# Building a nanobody against the protein component of ribonuclease P

The target is the ribonuclease P protein component from Flavobacteriales, a protein that helps an RNA enzyme mature transfer RNA. The binder is a nanobody, a single antibody domain that reaches its target mainly through three loops, CDR1, CDR2 and CDR3. Changes were tried in turn, each on the best design so far, called the running best.

Every structure and binding effect described here comes from computation, not from an experiment, and any of them may be mistaken.

Target sequence: MTQKKFTYPTSDKLKSKKRIGQLFAEGKAVKSFPLRLIYIPINEEENVHRNFGVSVSKRNFRKAVHRNRVKRLMRECYRLNQHLLETPTNKGYALMMIYQNNELPEFNALMKATQKLLQKFQIAVSENPIPS

Starting nanobody sequence: QVQLVESGGGLVQPGGSLRLSCAASGITFDFYTVGWYRQAPGKQRELVARSITDVITRYADSVKGRFTISRDNDKSTVYLQMNSLKPEDTAVYYCNIKGVDIRRPRLINSWGQGTQVTVSS

In silico complex, binder last:
Amino acid sequence: MTQKKFTYPTSDKLKSKKRIGQLFAEGKAVKSFPLRLIYIPINEEENVHRNFGVSVSKRNFRKAVHRNRVKRLMRECYRLNQHLLETPTNKGYALMMIYQNNELPEFNALMKATQKLLQKFQIAVSENPIPS
Amino acid sequence: QVQLVESGGGLVQPGGSLRLSCAASGITFDFYTVGWYRQAPGKQRELVARSITDVITRYADSVKGRFTISRDNDKSTVYLQMNSLKPEDTAVYYCNIKGVDIRRPRLINSWGQGTQVTVSS
């Protein structure tokens, strides 16, 4: 049985220092406690559909092992729920998901927060949502 | 495992209407993407309509204004109202759901068996 892949390809990873700087300086935001998502449009010339990254601050977690554990959970939640994103034609976004709590998350709660966060993002970038 | 049962297909004359239903068992539709796809003989399966959670709906250009997707999350059922049907709408119509079973976090990507829609004089 071929399993549907919800992969996190290297081309989708948010690695550019310049783009990360722009996200924090100019990005718009949506929130779903304990998560915040900041986003900016990607230049059409870059031929990139989506860049995604996660951030967990040293202020909230001093130990790297804890920060990396939270980051891994955040990436997994994104990977499983990226099907909620419908990208407009010729538009891409750089996204940074930020964990804004100092306690390790319960996975199901993080999953629900991720789902709500991505729904809010999709609404925010969809200029004319159609009522259900 | 999630099971999907489509119904409502049949033979109809051009200009007619049909309403397809797809009932899902074993899940609720919160934060699921649900949709209808179709496949004509010898062609690839193509998107007809997609509902992303309760908030966002997308349609193929060929069906805009004629087809309407809706969902009843309490009954775990998705519908496709098909009006002003044309011969080129003839296909097997499949429902699809995609999402995460949060109680046992895993990806669900399930398809129904399909229901035939035939538009002919």

Residues are numbered sequentially along each chain, not by an antibody scheme.

## The site

The nanobody sits mostly on helices of the target. Leu80, Phe107 and Met111 offer greasy surface, while His83, Asn108, Lys112, Gln115, Lys116 and Gln119 add polar and charged groups. Leu84 lies near the end of one helix, and the negatively charged Glu86 follows in a loop. In the starting model, CDR1 and CDR2 cover the glutamine-rich helix and the Glu86 side, and CDR3 covers Leu80, Met111 and Phe107.

## CDR2 beside Leu84 and Glu86

The first mutant changed isoleucine 52 to glutamate, in CDR2. It is expected to reduce affinity greatly, so the starting design remained the running best. Ile52 had packed against the target's Leu84 and Glu86, whereas the mutant gave no pose that could be trusted. A likely reason is charge: the new glutamate would bring a negative group close to the target's own Glu86.

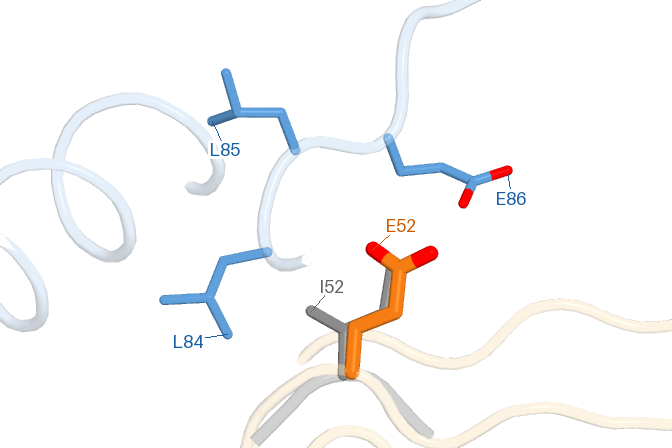
Isoleucine 52 to glutamate, laid onto the earlier design's pose, with the old side chain in gray, the new one in orange and the target's Leu84, Leu85 and Glu86 in blue. Here and below, any dashes link polar atoms that lie close in one sampled model; the text goes by what most predictions agree on, which may be fewer bonds.

Next came threonine 57 to isoleucine, also in CDR2. Affinity is expected to stay about the same, and the running best was kept. Both side chains packed against the target's Ile130, though the binder's neighboring Ile56 lost its packing on the target's Gln122. The added greasy bulk seems to have brought no clear benefit at this position.

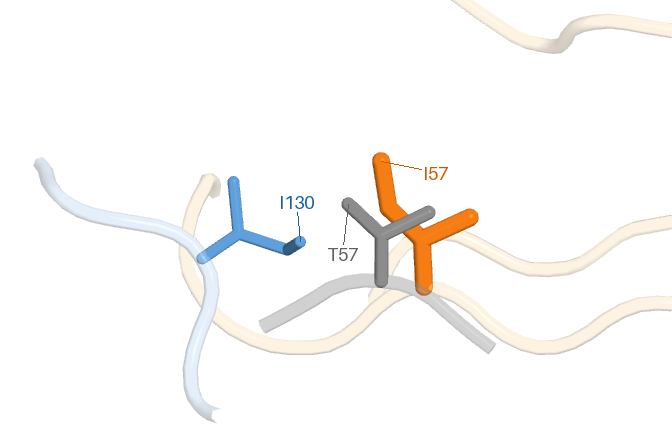
Threonine 57 to isoleucine, near the target's Ile130.

## CDR3 and CDR1 around the helices

In CDR3, leucine 107 was changed to isoleucine. This mutant is expected to reduce affinity, and the running best did not change. Before and after, residue 107 made only slight contact with the target's Leu80. The two side chains are equally greasy and differ only in shape, so the contacts leave the drop unexplained.

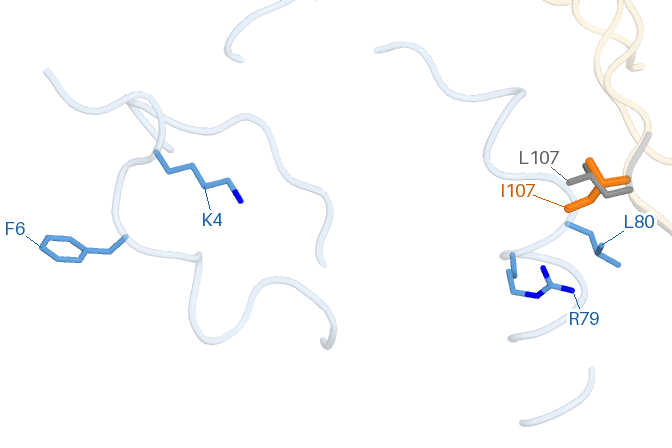
Leucine 107 to isoleucine, near the target's Lys4, Phe6, Arg79 and Leu80.

Attention then moved to CDR1, with phenylalanine 31 to asparagine. A large reduction in affinity is expected, and the change was not carried forward. Phe31 had spread over the target's Gln115, Lys116 and Gln119; with asparagine, the model no longer settled on a reliable pose. Asparagine is smaller and more polar, so it probably cannot replace the broad greasy surface of the phenylalanine ring.

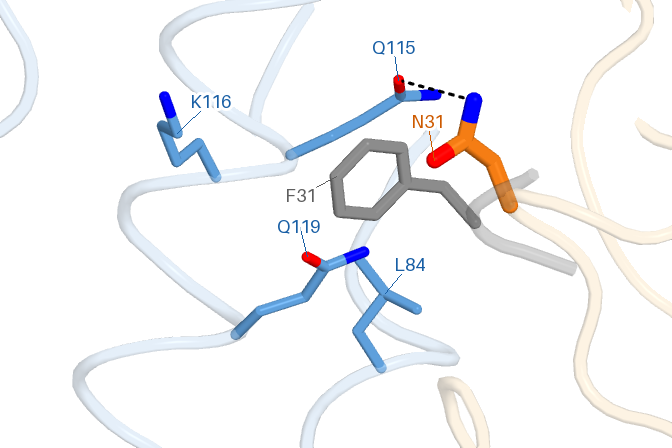
Phenylalanine 31 to asparagine, near the target's Leu84, Gln115, Lys116 and Gln119.

Proline 105 to arginine was the next change, in CDR3. It is expected to enhance affinity, and this mutant became the running best. Residue 105 packed on the target's Phe107 in both versions, and the binder's Thr53 gained packing on the target's Gln119. Arginine's positive charge can interact favorably with an aromatic ring, which may explain why it suits this spot better than proline.

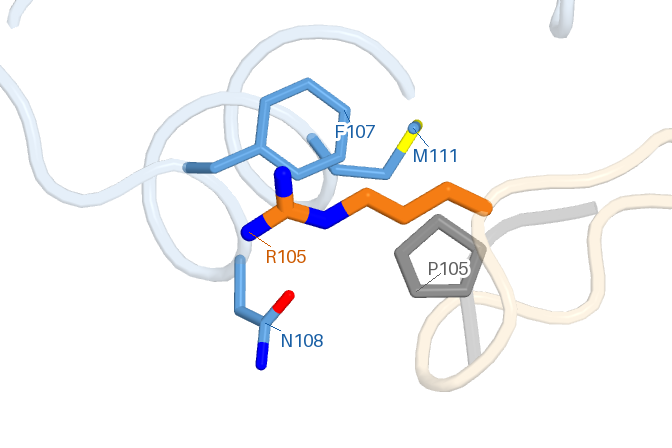
Proline 105 to arginine, near the target's Phe107, Asn108 and Met111.

## His83 and Gln119

Back in CDR1, threonine 33 was changed to isoleucine. The mutant is expected to reduce affinity, so the design with Arg105 stayed in front. The threonine side chain had made hydrogen bonds to both the backbone and the side chain of the target's His83. Isoleucine packed on His83 instead, the whole pose shifted, and the binder's Ile52 lost its contact with the target's Leu84. The simplest reading is that a purely greasy side chain cannot make the hydrogen bonds that threonine made.

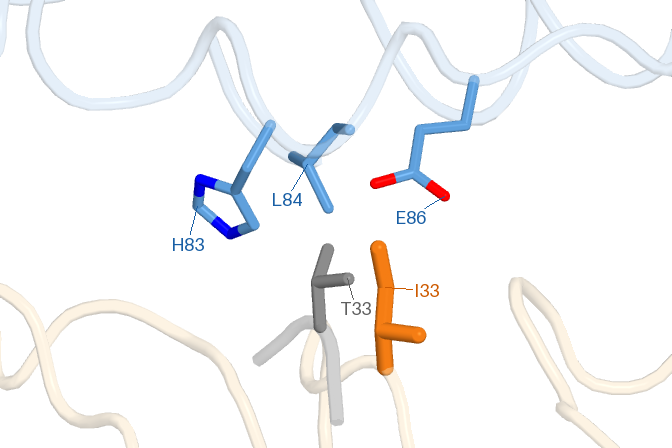
Threonine 33 to isoleucine, near the target's His83, Leu84 and Glu86.

A triple mutant followed: threonine 53 to serine in CDR2, with valine 100 to alanine and isoleucine 102 to serine in CDR3. Together these changes are expected to enhance affinity, and all three were carried into the new running best. Ser53 kept a hydrogen bond to the target's Gln119 and added another from its backbone. Ala100 still packed on the target's Leu80 but gave up Met111, while Ser102 kept Met111 and gave up Asn108. Elsewhere on the binder, Val55 gained packing on Gln119 and Leu107 gained packing on the target's Phe6. The extra hydrogen bond may have helped, but the three changes were never separated, so none can claim the gain.

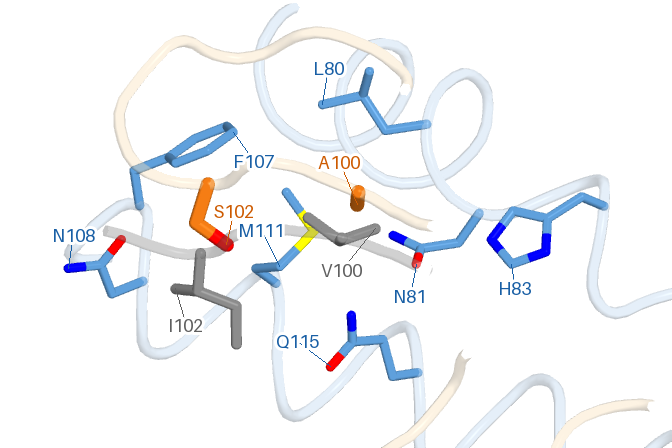
Valine 100 to alanine and isoleucine 102 to serine, near the target's Leu80, Asn81, His83, Phe107, Asn108, Met111 and Gln115.

Another triple mutant combined isoleucine 56 to valine in CDR2 with arginine 105 to asparagine and isoleucine 108 to leucine in CDR3. It is expected to reduce affinity, and the running best held. Val56 packed on the target's Gln122, where Ile56 had made only slight contacts. Asn105 formed a hydrogen bond to the target's Glu76 but lost the packing on Phe107, and residue 108 had no steady contact in either version. The binder's Leu107 also came away from the target's Phe6. Losing arginine's length and charge beside Phe107 is a plausible cause, though the combination prevents a firm assignment.

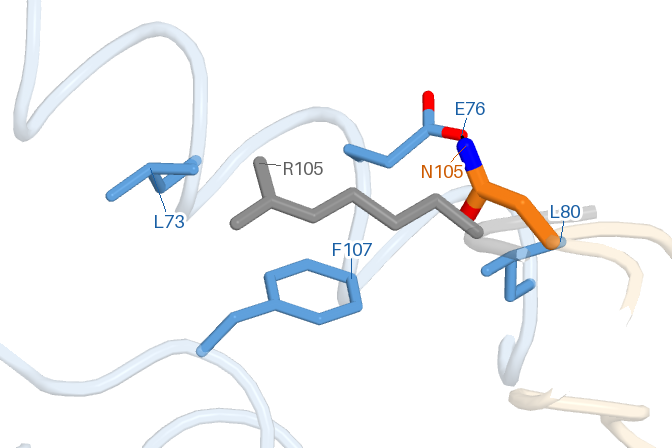
Arginine 105 to asparagine, near the target's Leu73, Glu76, Leu80 and Phe107.

## Glu86 and the Leu80 patch

In CDR2, arginine 58 was changed to proline. This is expected to reduce affinity by a large margin, and arginine was retained. Arg58 had packed on the target's Glu86, formed a salt bridge with it, and made a side-chain hydrogen bond to the backbone of the target's Thr87. Pro58 only grazed the target's Pro88. The binder's Lys98 picked up a salt bridge with Glu86, but that evidently did not make up the difference in the prediction. Proline has no charge with which to answer Glu86, and that probably accounts for much of the loss.

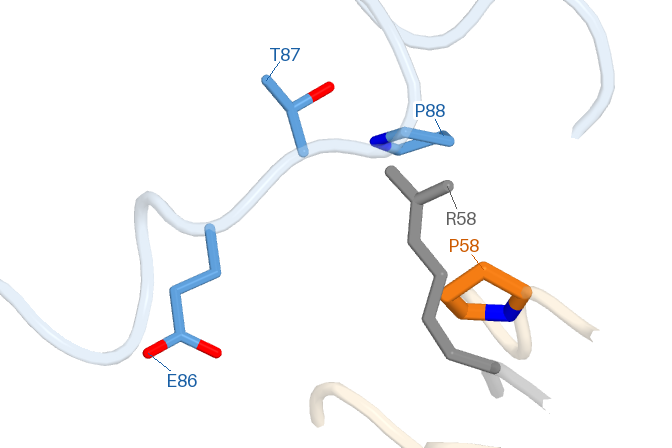
Arginine 58 to proline, near the target's Glu86, Thr87 and Pro88.

Alanine 100 to glutamate, in CDR3, was tested next. Affinity is expected to fall sharply, so Ala100 remained. The glutamate still packed on the target's Leu80, and the backbone of the binder's Arg105 gained a hydrogen bond to the target's Arg79. Meanwhile, the binder's Leu107 lost its packing on Phe6. A charged side chain pressed against greasy Leu80 is a poor match, which is the likeliest explanation.

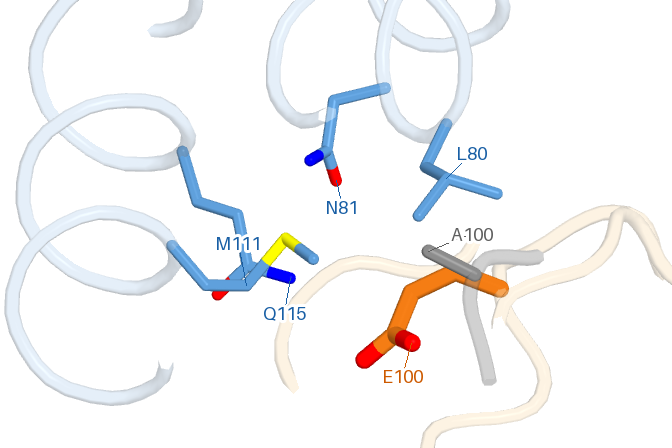
Alanine 100 to glutamate, near the target's Leu80, Asn81, Met111 and Gln115.

Position 107 was then revisited with leucine 107 to proline. The mutant is expected to leave affinity about where it was, and the running best was retained. Leu107 had packed on the target's Phe6, whereas Pro107 packed on Leu80, and the binder's Arg105 gained packing on the target's Glu76. One greasy contact seems to have been exchanged for another, which would fit the flat result.

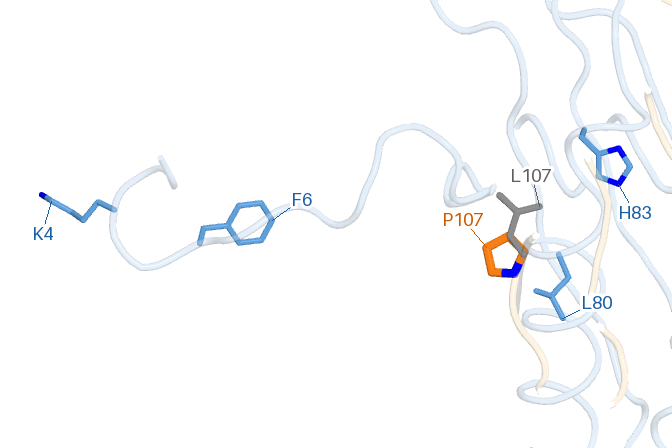
Leucine 107 to proline, near the target's Lys4, Phe6, Leu80 and His83.

The following mutant joined isoleucine 52 to leucine and arginine 58 to glutamate, both in CDR2, with arginine 106 to glycine in CDR3. A large reduction in affinity is expected, and none of the three was kept. Leu52 held on to the target's Glu86 but lost Leu84. Glu58 packed on the target's Pro88, without the salt bridge to Glu86 or the hydrogen bond to Thr87. Residue 106 barely met Leu80 in either form. The binder's Ser53 lost a hydrogen bond to the target's Gln119, while Lys98 gained a salt bridge with Glu86. Placing a negative charge at position 58, near negative Glu86, is the most obvious liability, but its share cannot be isolated here.

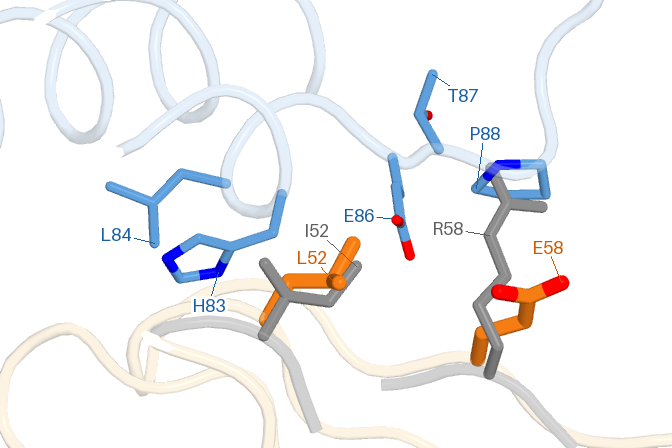
Isoleucine 52 to leucine and arginine 58 to glutamate, near the target's His83, Leu84, Glu86, Thr87 and Pro88.

## Phe107 and the CDR1 contacts

Arginine 105 to leucine was tried alone in CDR3. It is expected to reduce affinity greatly, and the arginine stayed. Leucine still packed on the target's Phe107, so the listed contact alone does not account for the fall. What leucine lacks is the positive charge, and this suggests that the charge matters as well as the packing.

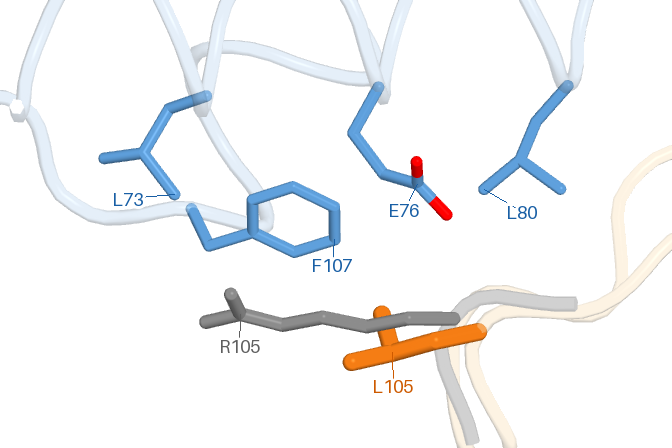
Arginine 105 to leucine, near the target's Leu73, Glu76, Leu80 and Phe107.

A further triple mutant brought together phenylalanine 31 to threonine in CDR1, isoleucine 56 to phenylalanine in CDR2 and glycine 99 to alanine in CDR3. It is expected to reduce affinity, leaving the running best in place. Thr31 packed on the target's Leu84 and Gln115 but no longer covered Lys116 or Gln119. Phe56 gained packing on the target's Glu86 and Ser126, while Ala99 touched His83 only lightly. The binder's Ser53 lost its backbone hydrogen bond to Gln119, and Val55 lost its packing there. The smaller side chain at position 31 may be to blame, although the other two changes cloud the picture.

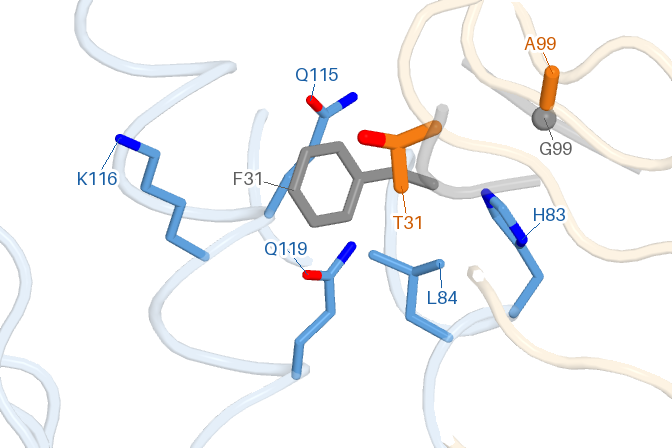
Phenylalanine 31 to threonine and glycine 99 to alanine, near the target's His83, Leu84, Gln115, Lys116 and Gln119.

Position 31 was tested again, this time with phenylalanine 31 to histidine alone. Here too the mutant is expected to reduce affinity by a large amount, and Phe31 was kept. His31 packed only on the target's Gln115, losing Lys116 and Gln119. The backbone of the binder's Lys98 gained a hydrogen bond to His83, but Leu107 lost its packing on Phe6. Histidine is aromatic yet smaller and more polar than phenylalanine, so a ring by itself does not appear to be enough.

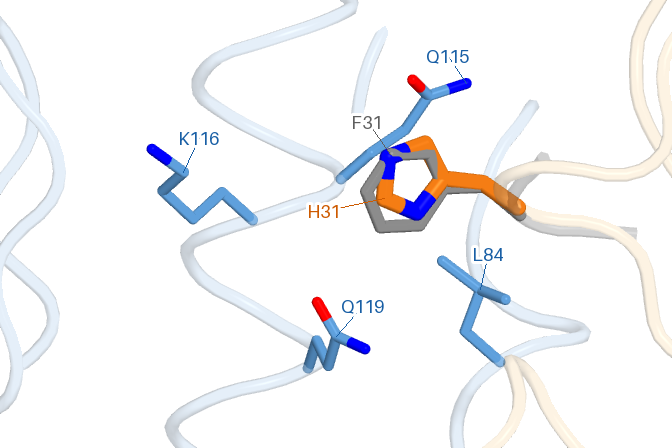
Phenylalanine 31 to histidine, near the target's Leu84, Gln115, Lys116 and Gln119.

The neighboring residue was changed next: tyrosine 32 to isoleucine. This mutant is expected to enhance affinity, and it became the running best. Both side chains only brushed the target's His83 and Leu84, so the contacts do not show where the improvement comes from.

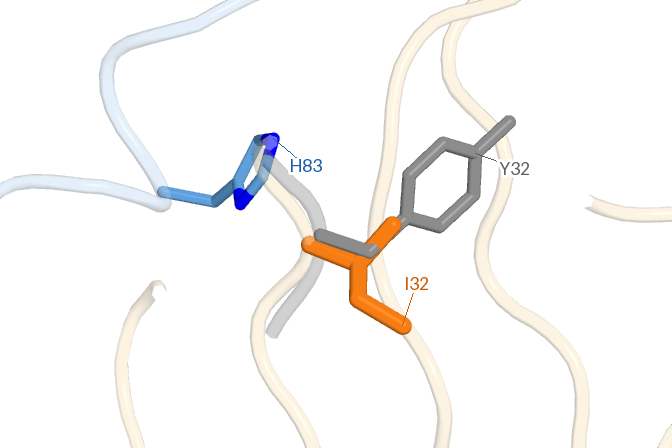
Tyrosine 32 to isoleucine, near the target's His83.

On that design, aspartate 30 to glutamate in CDR1 was combined with alanine 100 to leucine and serine 102 to alanine in CDR3. Affinity is expected to be about the same, and the changes were not adopted. Glu30 formed a salt bridge with the target's Lys112, and Leu100 packed on Met111 instead of Leu80. Ala102 lost the hydrogen bond to Asn108 and the packing on Met111 that Ser102 had provided. The binder's Arg104 also came near Lys112, placing like charges close together, and Leu107 lost Leu80. These gains and losses may roughly cancel.

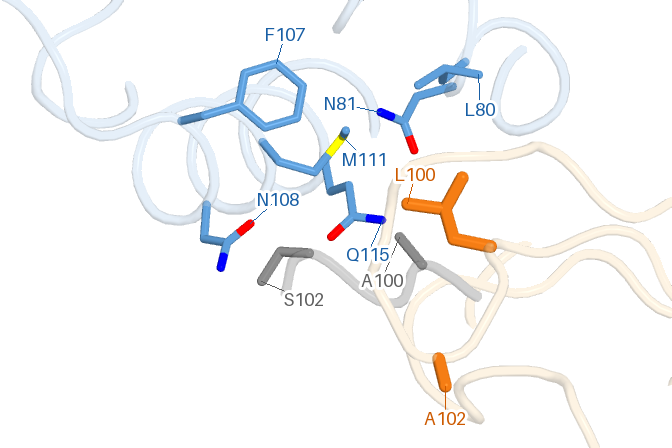
Alanine 100 to leucine and serine 102 to alanine, near the target's Leu80, Asn81, Phe107, Asn108, Met111 and Gln115.

## The overall best design

The best design overall is the one that gained Ile32. It differs from the start by tyrosine 32 to isoleucine, threonine 53 to serine, valine 100 to alanine, isoleucine 102 to serine and proline 105 to arginine. It is expected to bind far more strongly than the starting nanobody, and its modelled interface is confident.

Final nanobody sequence: QVQLVESGGGLVQPGGSLRLSCAASGITFDFITVGWYRQAPGKQRELVARSISDVITRYADSVKGRFTISRDNDKSTVYLQMNSLKPEDTAVYYCNIKGADSRRRRLINSWGQGTQVTVSS

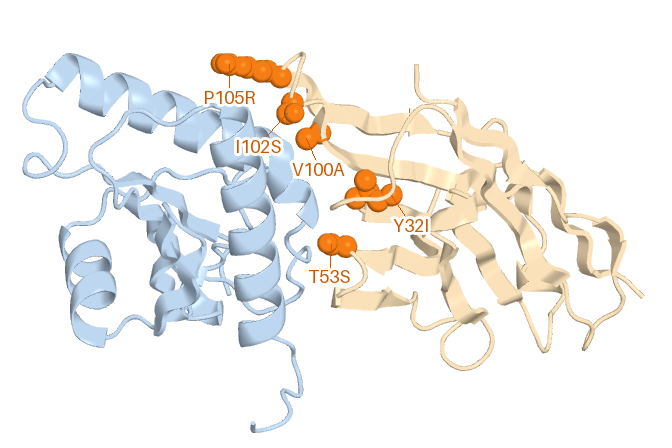
The whole final complex, with the target in pale blue, the nanobody in pale orange and the side chains that differ from the start shown as orange spheres.

## What this target wants from a binder

The predictions favor a large, greasy aromatic at position 31, lying over the target's Leu84, Gln115, Lys116 and Gln119. Asparagine and histidine each fared much worse there, and threonine did worse as part of a combination. At position 33, they favor a side chain that can hydrogen-bond to the target's His83, as threonine does and isoleucine cannot.

Around the target's Glu86, the call is for positive charge at position 58 and a greasy residue at position 52. Arginine 58 did far better than proline, and a combination that put glutamate there also fell sharply. Glutamate at position 52 was just as unwelcome.

Beside the target's Phe107, arginine is the favored residue at position 105. It improved on proline and clearly outdid leucine, even though all three packed on the same ring. Near the target's Leu80, position 100 should stay uncharged: alanine works, glutamate does not, and leucine made no clear difference within a combination.

Other lessons are looser. Serine at positions 53 and 102 belongs to a favorable combination, but neither serine was tested alone. Isoleucine is favored at position 32 for reasons the contacts do not reveal. Position 107 accepted proline but not isoleucine, in different versions of the design, so no simple rule emerges there.